# Reshaping a Nanobody Interface, One Substitution at a Time

The target is a Nudix hydrolase from Rhodobacterales.

Target sequence: MAALCHRGQGDAKEYLLVTSRDTGRWIIPKGWPIRGLSSNETALQEAWEEAGVTKGRASERPIGMYTYQKRRDTGLCIPVETLVYSVSVAEVADEFPEVEERTRKWVNAADAAEMVQEPELKAILRDQ

Starting nanobody sequence: QVQLVESGGGLVQAGGSLRLSCAASRRASSLRESAWFRQAPGKEREFVAKIGLRDGITTYGDSVKGRFTISRDKGKNTVYLQMDSLKPEDTAVYYCAAAHIVWESVRPALYNYWGQGTQVTVSS

In silico complex, binder last:
């Protein structure tokens, strides 16, 4: 599950990107299903862990999906399909679980689409 | 590591009052929501009340609305549950819980930290 976190309205609308831990590439917060949480709750939980989102509203249904390549320590890459949930963010914290491992950045949709690598994720961002 | 410690439980007659406390021992500044749950013997944990630790917004379970009040003392990192007009059906172990996220739902799986519980017994 992935969280497309956003704040603001109109031309001021911004999207939250984080760096991946392995390569430092720009991604959106994402993770595996969490026991006891629905898919949109999982997306919000990952947004907390990876980007410090403490308050937001995740959409009930996904707004899209993309596939990314996950590199293992062995060098093997596996494709991972990820559902994307829209998250309107009300609060972020400066201290969060992965703050020392990741950089976070708020950018407009056009810049976000250029910064991420996955074609389907670029398309989602360009539709924003 | 966040530790939560409940206190204030005990035996009280029906119609009486109790005030429960939940103290966070450290890292309370990273918490965003606190909740009370209760569990009677043979039953699942039931939501009682929650409070947003930044915005102060409260939500109550239907069975306690109007009788229980949740509040917070920011200076002491402590959350309170004032229980008035107690009934025998309020008899349970009361648990304090906390999360780093302000949740729209109130299921136990949403909360990262739990206290050990404090017994509340309401005699008829």
């Amino acid at each position: 599950m992935a969280a497309l976190c956003h704040r603001g309205q109109g031309d001021a609308k911004e999207y939250l990107l984080v760096t991946s831990r392995d390569t430092g590439r720009w991604i959106i917060p994402k993770g595996w299903p969490i026991r006891g949480l629905s898919s949109n709750e999982t997306a919000l939980q990952e947004a907390w862990e990876e980007a410090g989102v403490t308050k937001g509203r995740a959409s009930e249904r996904p707004i899209g999906m993309y596939t990314y390549q996950k590199r293992r320590d062995t060098g093997l890459c596996i494709p991972v399909e990820t559902l994307v949930y829209s998250v309107s963010v009300a609060e972020v914290a400066d201290e969060f679980p992965e703050v020392e491992e990741r950089t976070r950045k708020w950018v407009n949709a056009a810049d976000a689409a250029e910064m991420v690598q996955e074609p389907e994720l670029k398309a989602i961002l360009r539709d924003q | 590591q966040v530790q939560l410690v409940e206190s204030g439980g005990g035996l009280v007659q029906a119609g009486g009052s109790l005030r429960l406390s939940c103290a966070a021992s450290r890292r309370a500044s990273s918490l965003r929501e606190s909740a009370w749950f209760r569990q009677a013997p043979g039953k699942e944990r039931e939501f009682v009340a929650k409070i947003g630790l930044r915005d102060g917004i409260t939500t109550y379970g239907d069975s306690v609305k109007g009788r229980f009040t949740i509040s917070r003392d920011k200076g002491k990192n402590t959350v309170y549950l004032q229980m008035d007009s107690l009934k025998p059906e309020d008899t349970a172990v009361y648990y304090c819980a906390a999360a780093h996220i302000v949740w729209e739902s109130v299921r136990p799986a949403l909360y990262n930290y739990w206290g050990q519980g404090t017994q509340v017994t309401v005699s008829s």

All structures and outcomes here are computed, not measured: each effect comes from comparing how a structure prediction model scores the interfaces.

## Step 1: Ala109 to Ile

The first substitution is in the nanobody's CDR3 loop, with residues counted sequentially along the chain. Ala109 is a small side chain resting against Gly36, in a loop of the target. Isoleucine is also nonpolar but much bulkier.

The substitution is predicted to bind worse, so the parent sequence stays as it is. Ile109 still touches the target's Gly36 and adds a contact with Leu37. More nonpolar contact does not help here, perhaps because the larger side chain is hard to accommodate.

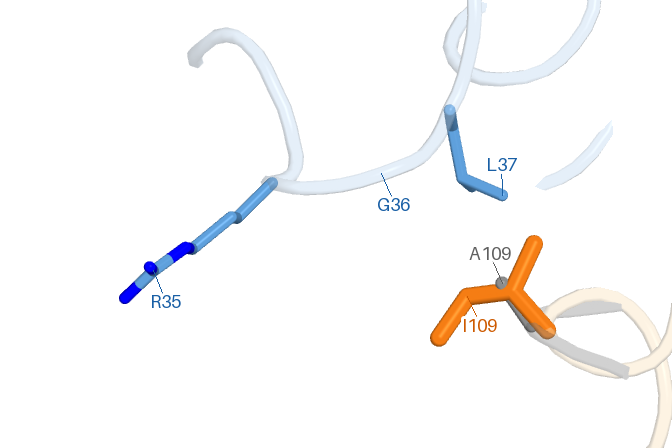
Ala109 (gray) replaced by Ile (orange), with the target's Arg35, Gly36 and Leu37 in blue. Here and below, any dashes link polar atoms that lie close in one sampled model; only those that persist from model to model count as bonds in the text.

## Step 2: Gly52 to Glu

Gly52 lies in the CDR2 loop. It has no side chain to offer and makes no lasting contact with the target. Nearby, the binder's Asp55 already forms a salt bridge with Lys55, on a strand of the target. Glutamate brings a second negative charge to this area.

The model computes a gain, and Glu52 joins the parent sequence. The new side chain forms its own salt bridge with the target's Lys55. Opposite charges attract, which is the likely reason for the improvement.

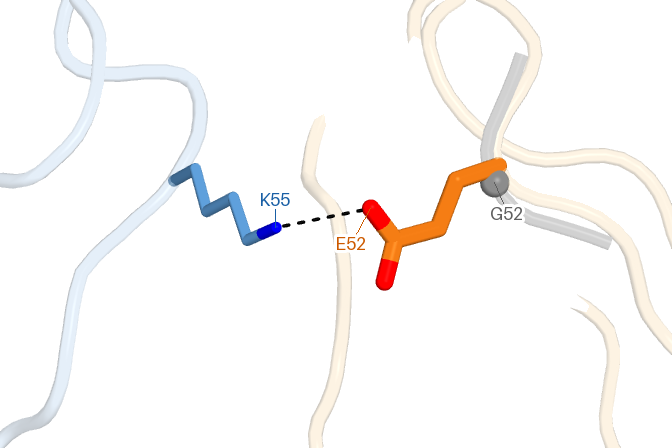
Gly52 to Glu, shown with the target's Lys55.

## Step 3: Arg54 to Ser, His100 to Ala and Asn112 to Thr

Three substitutions arrive together. Arg54, in CDR2, packs against the target's Glu91 and forms a salt bridge with it. His100, in CDR3, rests on Trp48, a helix residue of the target. Asn112, also in CDR3, has no steady partner.

The trio is predicted to bind worse than the parent sequence and is not kept. Ser54 loses the contact with Glu91, while Ala100 still touches Trp48 and Thr112 remains without a partner. The binder's Asp55 also ends up near Glu91, negative beside negative. The lost charge pair is a plausible cause, but the three substitutions cannot be separated.

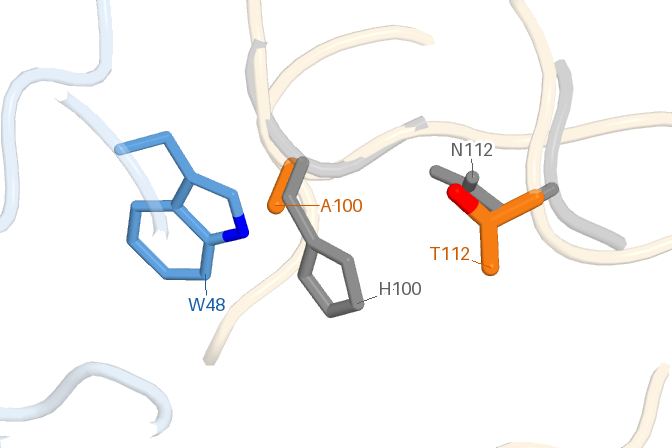
His100 to Ala and Asn112 to Thr, shown with the target's Trp48.

## Step 4: Arg107 to Lys and Leu110 to His

Both residues are in CDR3. The side chain of Arg107 hydrogen-bonds to the backbone of the target's Gly36 and forms a salt bridge with Glu41, on a helix. Leu110 packs against Leu37 and Glu41. One substitution keeps a positive charge; the other trades a nonpolar side chain for a polar one.

Together they bring a predicted gain, and both enter the parent sequence. Lys107 keeps both of Arg107's interactions. His110 gives up Leu37 but hydrogen-bonds to Glu41. A polar side chain probably suits the charged Glu41 better than leucine does, though the pair was never split.

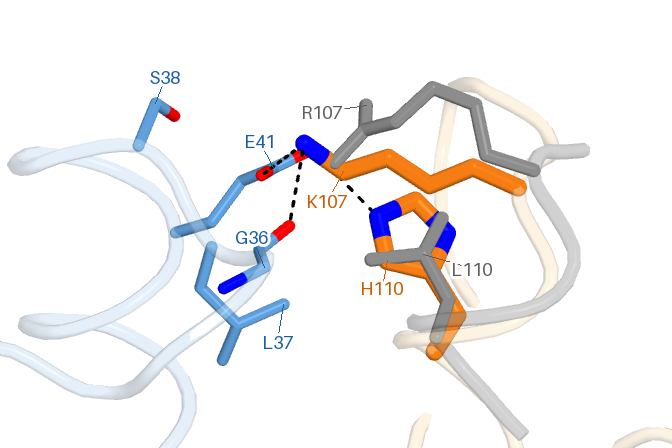
Arg107 to Lys and Leu110 to His, shown with the target's Gly36, Leu37, Ser38 and Glu41.

## Step 5: Ser105 to Val

Ser105 sits in CDR3 and hydrogen-bonds to the target's Glu41, the same helix residue that Lys107 and His110 engage. Valine is similar in size but has no polar group on its side chain.

The result is a predicted loss, and serine stays. Val105 has no steady contact with the target, and the neighboring Glu104 no longer packs on the target's Arg57. The missing hydrogen bond is the simplest explanation, since valine's side chain cannot form one.

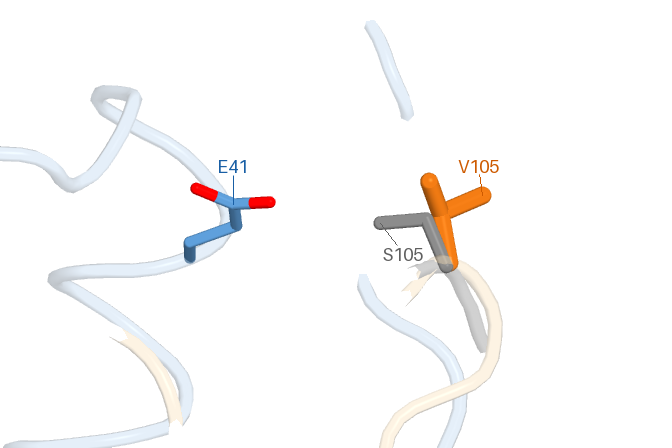
Ser105 to Val, shown with the target's Glu41.

## Step 6: Ile101 to Leu and Ser105 to Ala

Ile101, in CDR3, packs against three residues on a target helix: Leu44, Gln45 and Trp48. Leucine is an isomer of it, differing only in where the side chain branches. Alongside, Ser105, with its hydrogen bond to Glu41, becomes alanine.

Compared with the parent sequence, the pair is predicted to bind worse and is set aside. Leu101 keeps all three contacts and adds Thr54, whereas Ala105 touches nothing steadily. Losing serine's polar group again looks like the likelier cause, although a cost from leucine cannot be excluded.

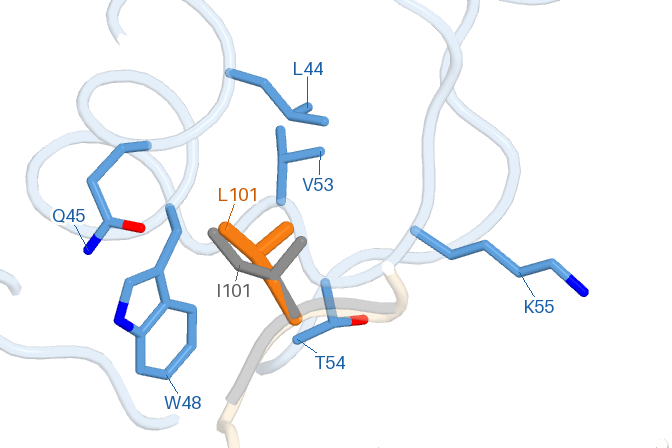
Ile101 to Leu, shown with the target's Leu44, Gln45, Trp48, Val53, Thr54 and Lys55.

## Step 7: Glu52 to Pro

This substitution returns to CDR2, where Glu52 forms a salt bridge with the target's Lys55. Proline is uncharged and has a rigid ring.

The model predicts a loss, so Glu52 remains. Pro52 makes no steady contact, and the disturbance spreads: Arg54 loses its salt bridge with Glu91, and Asp55 loses its own with Lys55. Removing the negative charge accounts for the first loss; proline's rigidity may contribute to the others.

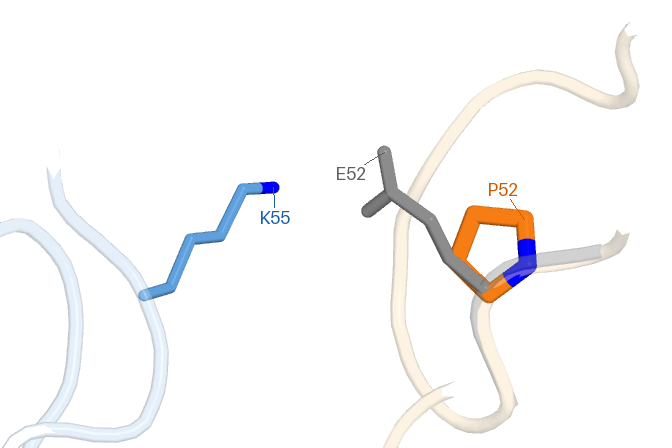
Glu52 to Pro, shown with the target's Lys55.

## Step 8: Glu52 to Asp and Val102 to Leu

Aspartate carries the same charge as Glu52, the partner of the target's Lys55, on a shorter side chain. In CDR3, Val102 pairs with Thr54 backbone to backbone and packs on Lys55; leucine is slightly larger.

The pair suffers a large predicted loss, and the parent sequence is unchanged. Asp52 no longer reaches a steady partner, and Asp55 also loses its salt bridge with Lys55. The binder's Arg32 now sits near that lysine, positive beside positive. Leu102 keeps both of valine's contacts. Aspartate's shorter reach may matter, but the two effects remain entangled.

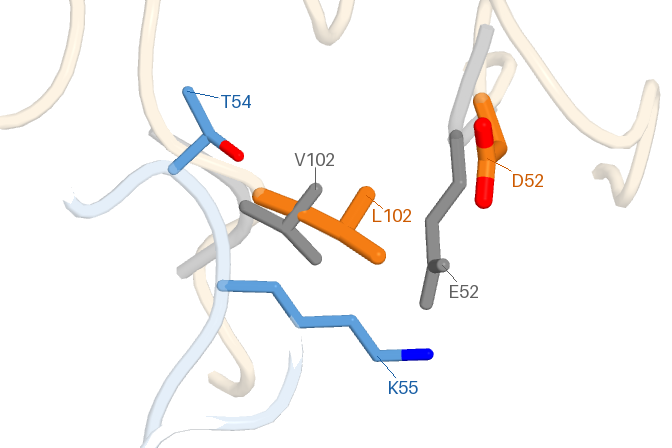
Glu52 to Asp and Val102 to Leu, shown with the target's Thr54 and Lys55.

## Step 9: Arg32 to Ala, Arg54 to Ile and Asp55 to Pro

Three charged residues are replaced at once. Arg32, in CDR1, packs on the target's Thr54 and forms a salt bridge with Glu91. Arg54 also pairs with Glu91. Asp55 pairs with Lys55, though it lies uncomfortably near Glu91.

This combination is predicted to bind much worse, and none of it is retained. Ala32 keeps only a slight contact with Thr54, and neither Ile54 nor Pro55 holds a steady one. The shared loss of charge pairing is the probable reason, with no way to divide the blame.

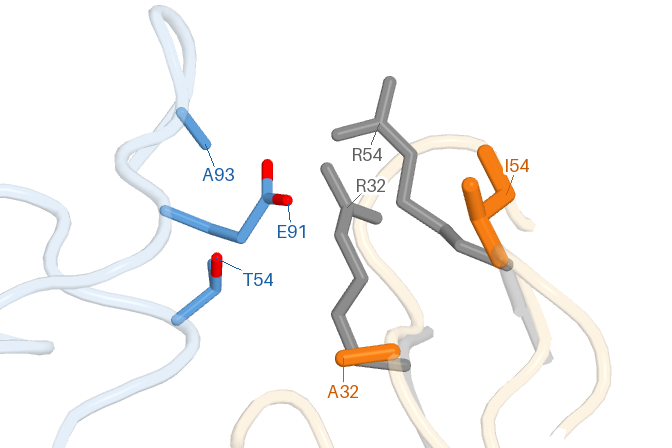
Arg32 to Ala and Arg54 to Ile, shown with the target's Thr54, Glu91 and Ala93.

## Step 10: Pro108 to Glu

Pro108 lies in CDR3, beside the contact residues Lys107 and Ala109, but has no steady target contact of its own. Glutamate replaces a rigid, nonpolar residue with a charged one.

The prediction shows essentially no change, and the parent sequence keeps its proline. Glu108 finds no partner either, although neighboring Lys107 now also packs on the target's Glu41. A position that does not touch the target can plausibly tolerate such a switch.

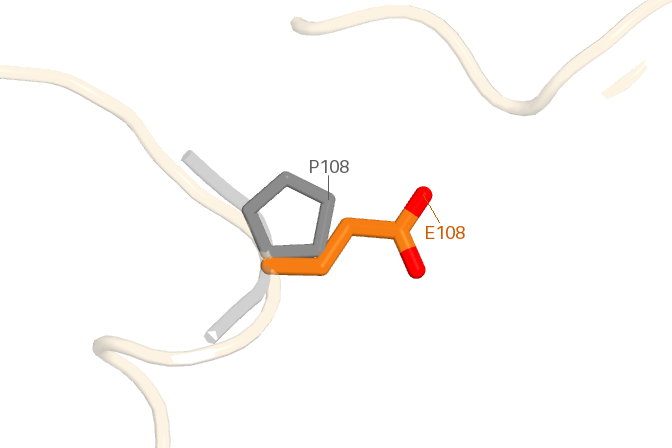
Pro108 to Glu, with no target residue close enough to be drawn.

## Step 11: Arg32 to Phe and Ser105 to Tyr

Arg32, which packs on Thr54 and pairs with Glu91, gives way to an aromatic ring without charge. Ser105, hydrogen-bonded to Glu41, becomes tyrosine, which is larger but still has a hydroxyl group.

The two together are predicted to bind worse and go no further. Phe32 packs against the target's Trp48, Thr54 and Ala93, and Tyr105 keeps the hydrogen bond while packing on Glu41. Yet Arg32's salt bridge is gone, as is Asp55's with Lys55, and Glu52 comes near the like-charged Glu91. Added packing apparently does not repay the lost charge pairing.

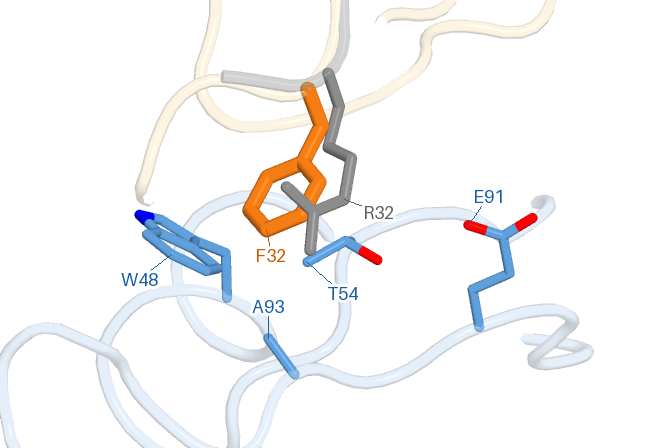
Arg32 to Phe, shown with the target's Trp48, Thr54, Glu91 and Ala93.

## Step 12: Asp55 to Glu, Trp103 to Tyr and His110 to Ile

Asp55 forms a salt bridge with the target's Lys55. Trp103, in CDR3, packs on Glu41 and Leu44. His110 packs on Glu41 and hydrogen-bonds to it. The replacements are a longer acid, a smaller aromatic and a nonpolar side chain.

A large predicted loss follows, leaving the parent sequence intact. Glu55 makes only slight contact with Lys55. Tyr103 keeps Leu44 and gains a hydrogen bond to Gln45 but leaves Glu41, and Ile110 moves to Leu37. Weaker polar and charged contacts may explain the result, though no single substitution can be held responsible.

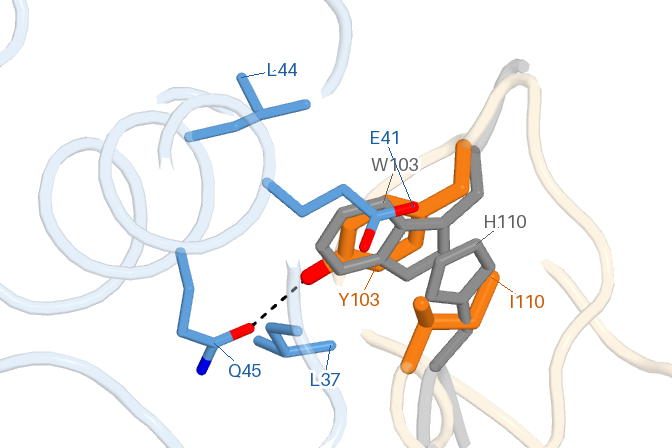
Trp103 to Tyr and His110 to Ile, shown with the target's Leu37, Glu41, Leu44 and Gln45.

## Step 13: Arg32 to Glu and Ser105 to Thr

At position 32, the positive partner of the target's Glu91 becomes negative. At position 105, threonine replaces serine and retains a hydroxyl group.

The pair is predicted to bind far worse than the parent sequence, so both original residues stay. Glu32 still packs on Thr54 but now sits near Glu91, while Thr105 preserves the hydrogen bond to Glu41. Repulsion between like charges is the likeliest cause, though threonine's share is unknown.

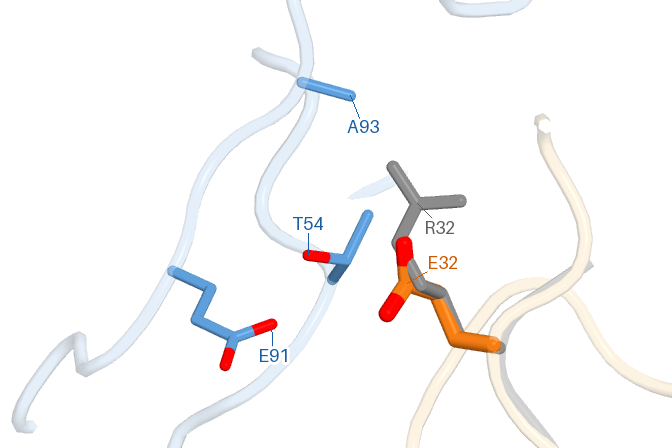
Arg32 to Glu, shown with the target's Thr54, Glu91 and Ala93.

## Step 14: Arg32 to Lys

Lysine keeps the positive charge of Arg32, whose contacts are packing on Thr54 and a salt bridge with Glu91. This substitution stands alone, so it tests whether charge by itself is enough.

It brings a predicted loss, and arginine is kept. Lys32 packs on the target's Thr54 but does not form the salt bridge, and Asp55 loses its pairing with Lys55 as well. Arginine's larger, differently shaped charged group probably suits this spot better.

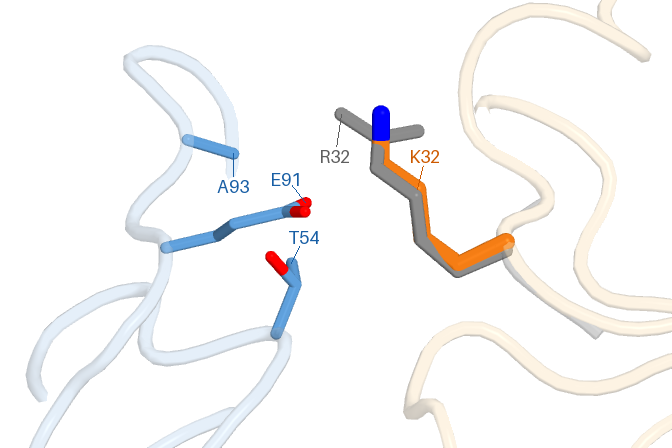
Arg32 to Lys, shown with the target's Thr54, Glu91 and Ala93.

## Step 15: Val102 to Ile

Val102 pairs backbone to backbone with the target's Thr54 and packs on Lys55. Isoleucine is the same kind of side chain, one carbon larger.

Even this small change is predicted to bind worse, and valine remains. Ile102 retains both contacts, but Asp55 loses its salt bridge with Lys55. The extra bulk may disturb that neighboring pair; the contacts at position 102 itself do not explain the loss.

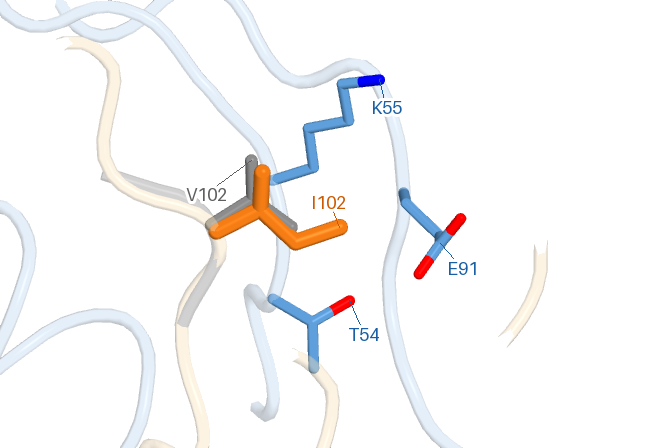
Val102 to Ile, shown with the target's Thr54, Lys55 and Glu91.

## Step 16: Glu104 to Phe and Lys107 to Met

Glu104, in CDR3, packs on the target's Arg57 and forms a salt bridge with it. Lys107 pairs with Glu41 and hydrogen-bonds to the backbone of Gly36. Both replacements are uncharged.

The outcome is a predicted loss, and neither substitution is adopted. Phe104 still packs on Arg57 but cannot pair with its charge, and Met107 has no steady contact. Losing two salt bridges is a reasonable explanation, with the share of each unresolved.

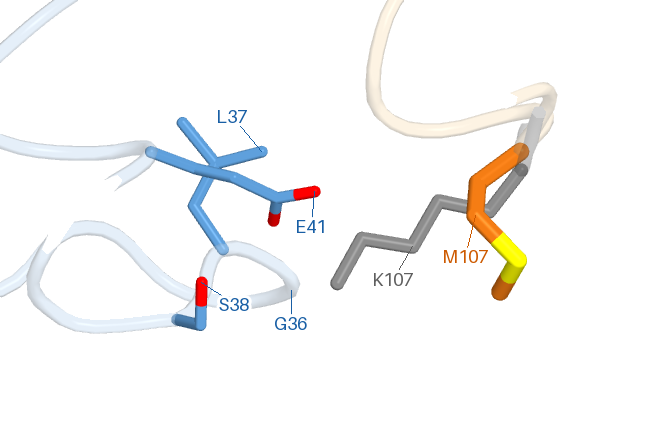
Lys107 to Met, shown with the target's Gly36, Leu37, Ser38 and Glu41.

## Step 17: Ala109 to Thr

Ala109 still rests against the target's Gly36. Threonine is a little larger and adds a hydroxyl group.

The model sees no meaningful difference, so the parent sequence retains alanine. Thr109 packs on Gly36 and hydrogen-bonds to its backbone, but Lys107 loses its own hydrogen bond to that backbone. One polar contact seems to replace another, which would fit the even result.

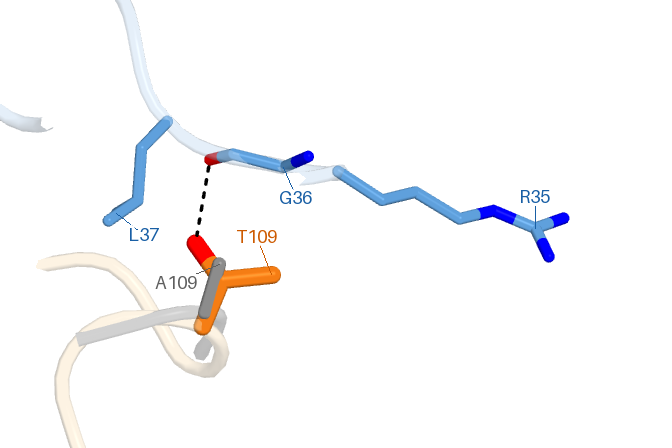
Ala109 to Thr, shown with the target's Arg35, Gly36 and Leu37.

## Step 18: Arg54 to His, Pro108 to Glu and Asn112 to Thr

Arg54 forms a salt bridge with the target's Glu91. Pro108 has no steady contact, and Asn112 only grazes Gln45. Histidine offers a smaller polar side chain, while the other two substitutions have appeared before.

The trio is predicted to bind better, and all three substitutions enter the parent sequence. His54 hydrogen-bonds to Glu91, Lys107 now packs on Glu41, and neither Glu108 nor Thr112 makes a steady contact. Since Pro108 to Glu alone changes essentially nothing, the gain may come from His54, Thr112 or the combination; the contacts do not settle which.

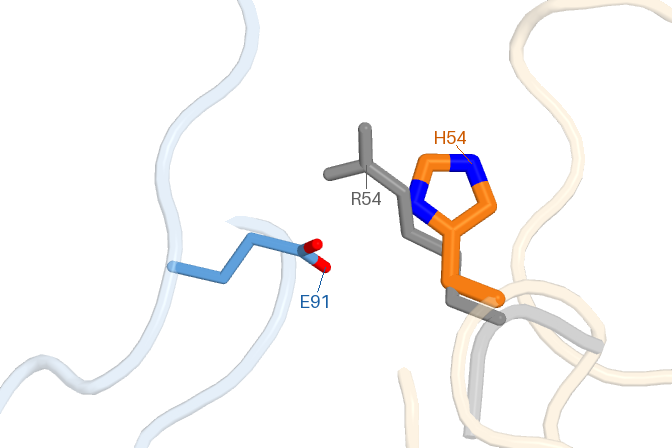
Arg54 to His, shown with the target's Glu91.

## The final design

The last parent sequence is the best overall, with a large predicted gain over the starting nanobody. It carries Glu52, His54, Lys107, Glu108, His110 and Thr112.

Final sequence: QVQLVESGGGLVQAGGSLRLSCAASRRASSLRESAWFRQAPGKEREFVAKIELHDGITTYGDSVKGRFTISRDKGKNTVYLQMDSLKPEDTAVYYCAAAHIVWESVKEAHYTYWGQGTQVTVSS

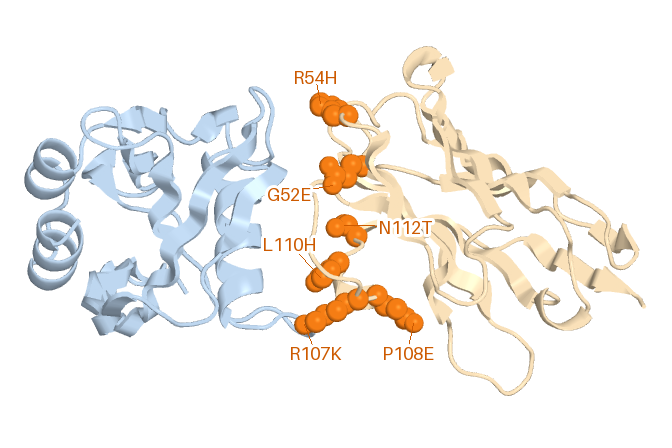
The whole final complex, with the target in pale blue, the binder in pale orange, and side chains that differ from the start as orange spheres.

## What this target wants from a binder

The predictions favor a binder that matches the target's charges. Near Glu91, position 32 favors arginine: lysine alone is worse, and alanine, phenylalanine and glutamate all appear in losing combinations. Position 54 can apparently be polar, with histidine in a winning trio. Facing Lys55, position 52 favors glutamate over glycine or proline; aspartate loses only in company. Asp55 seems worth keeping, though its replacements were never tested alone.

In CDR3, Ile101 and Trp103 supply the nonpolar contact with the target's helix, but their replacements were tested only in combinations. Val102 is sensitive to added bulk. Ser105 should keep a hydroxyl group, since valine alone is worse, yet threonine and tyrosine also sit in losing pairs. Glu104 suits Arg57, and a positive residue at 107 and a polar one at 110 suit Glu41, again with the doubt of combined substitutions. Position 109 favors a small side chain, and 108 tolerates change.

What to avoid is uncharged or like-charged residues opposite Glu91 and Lys55, and extra bulk at 102 or 109. More contact is not automatically better: several substitutions here add packing and are still predicted to lose.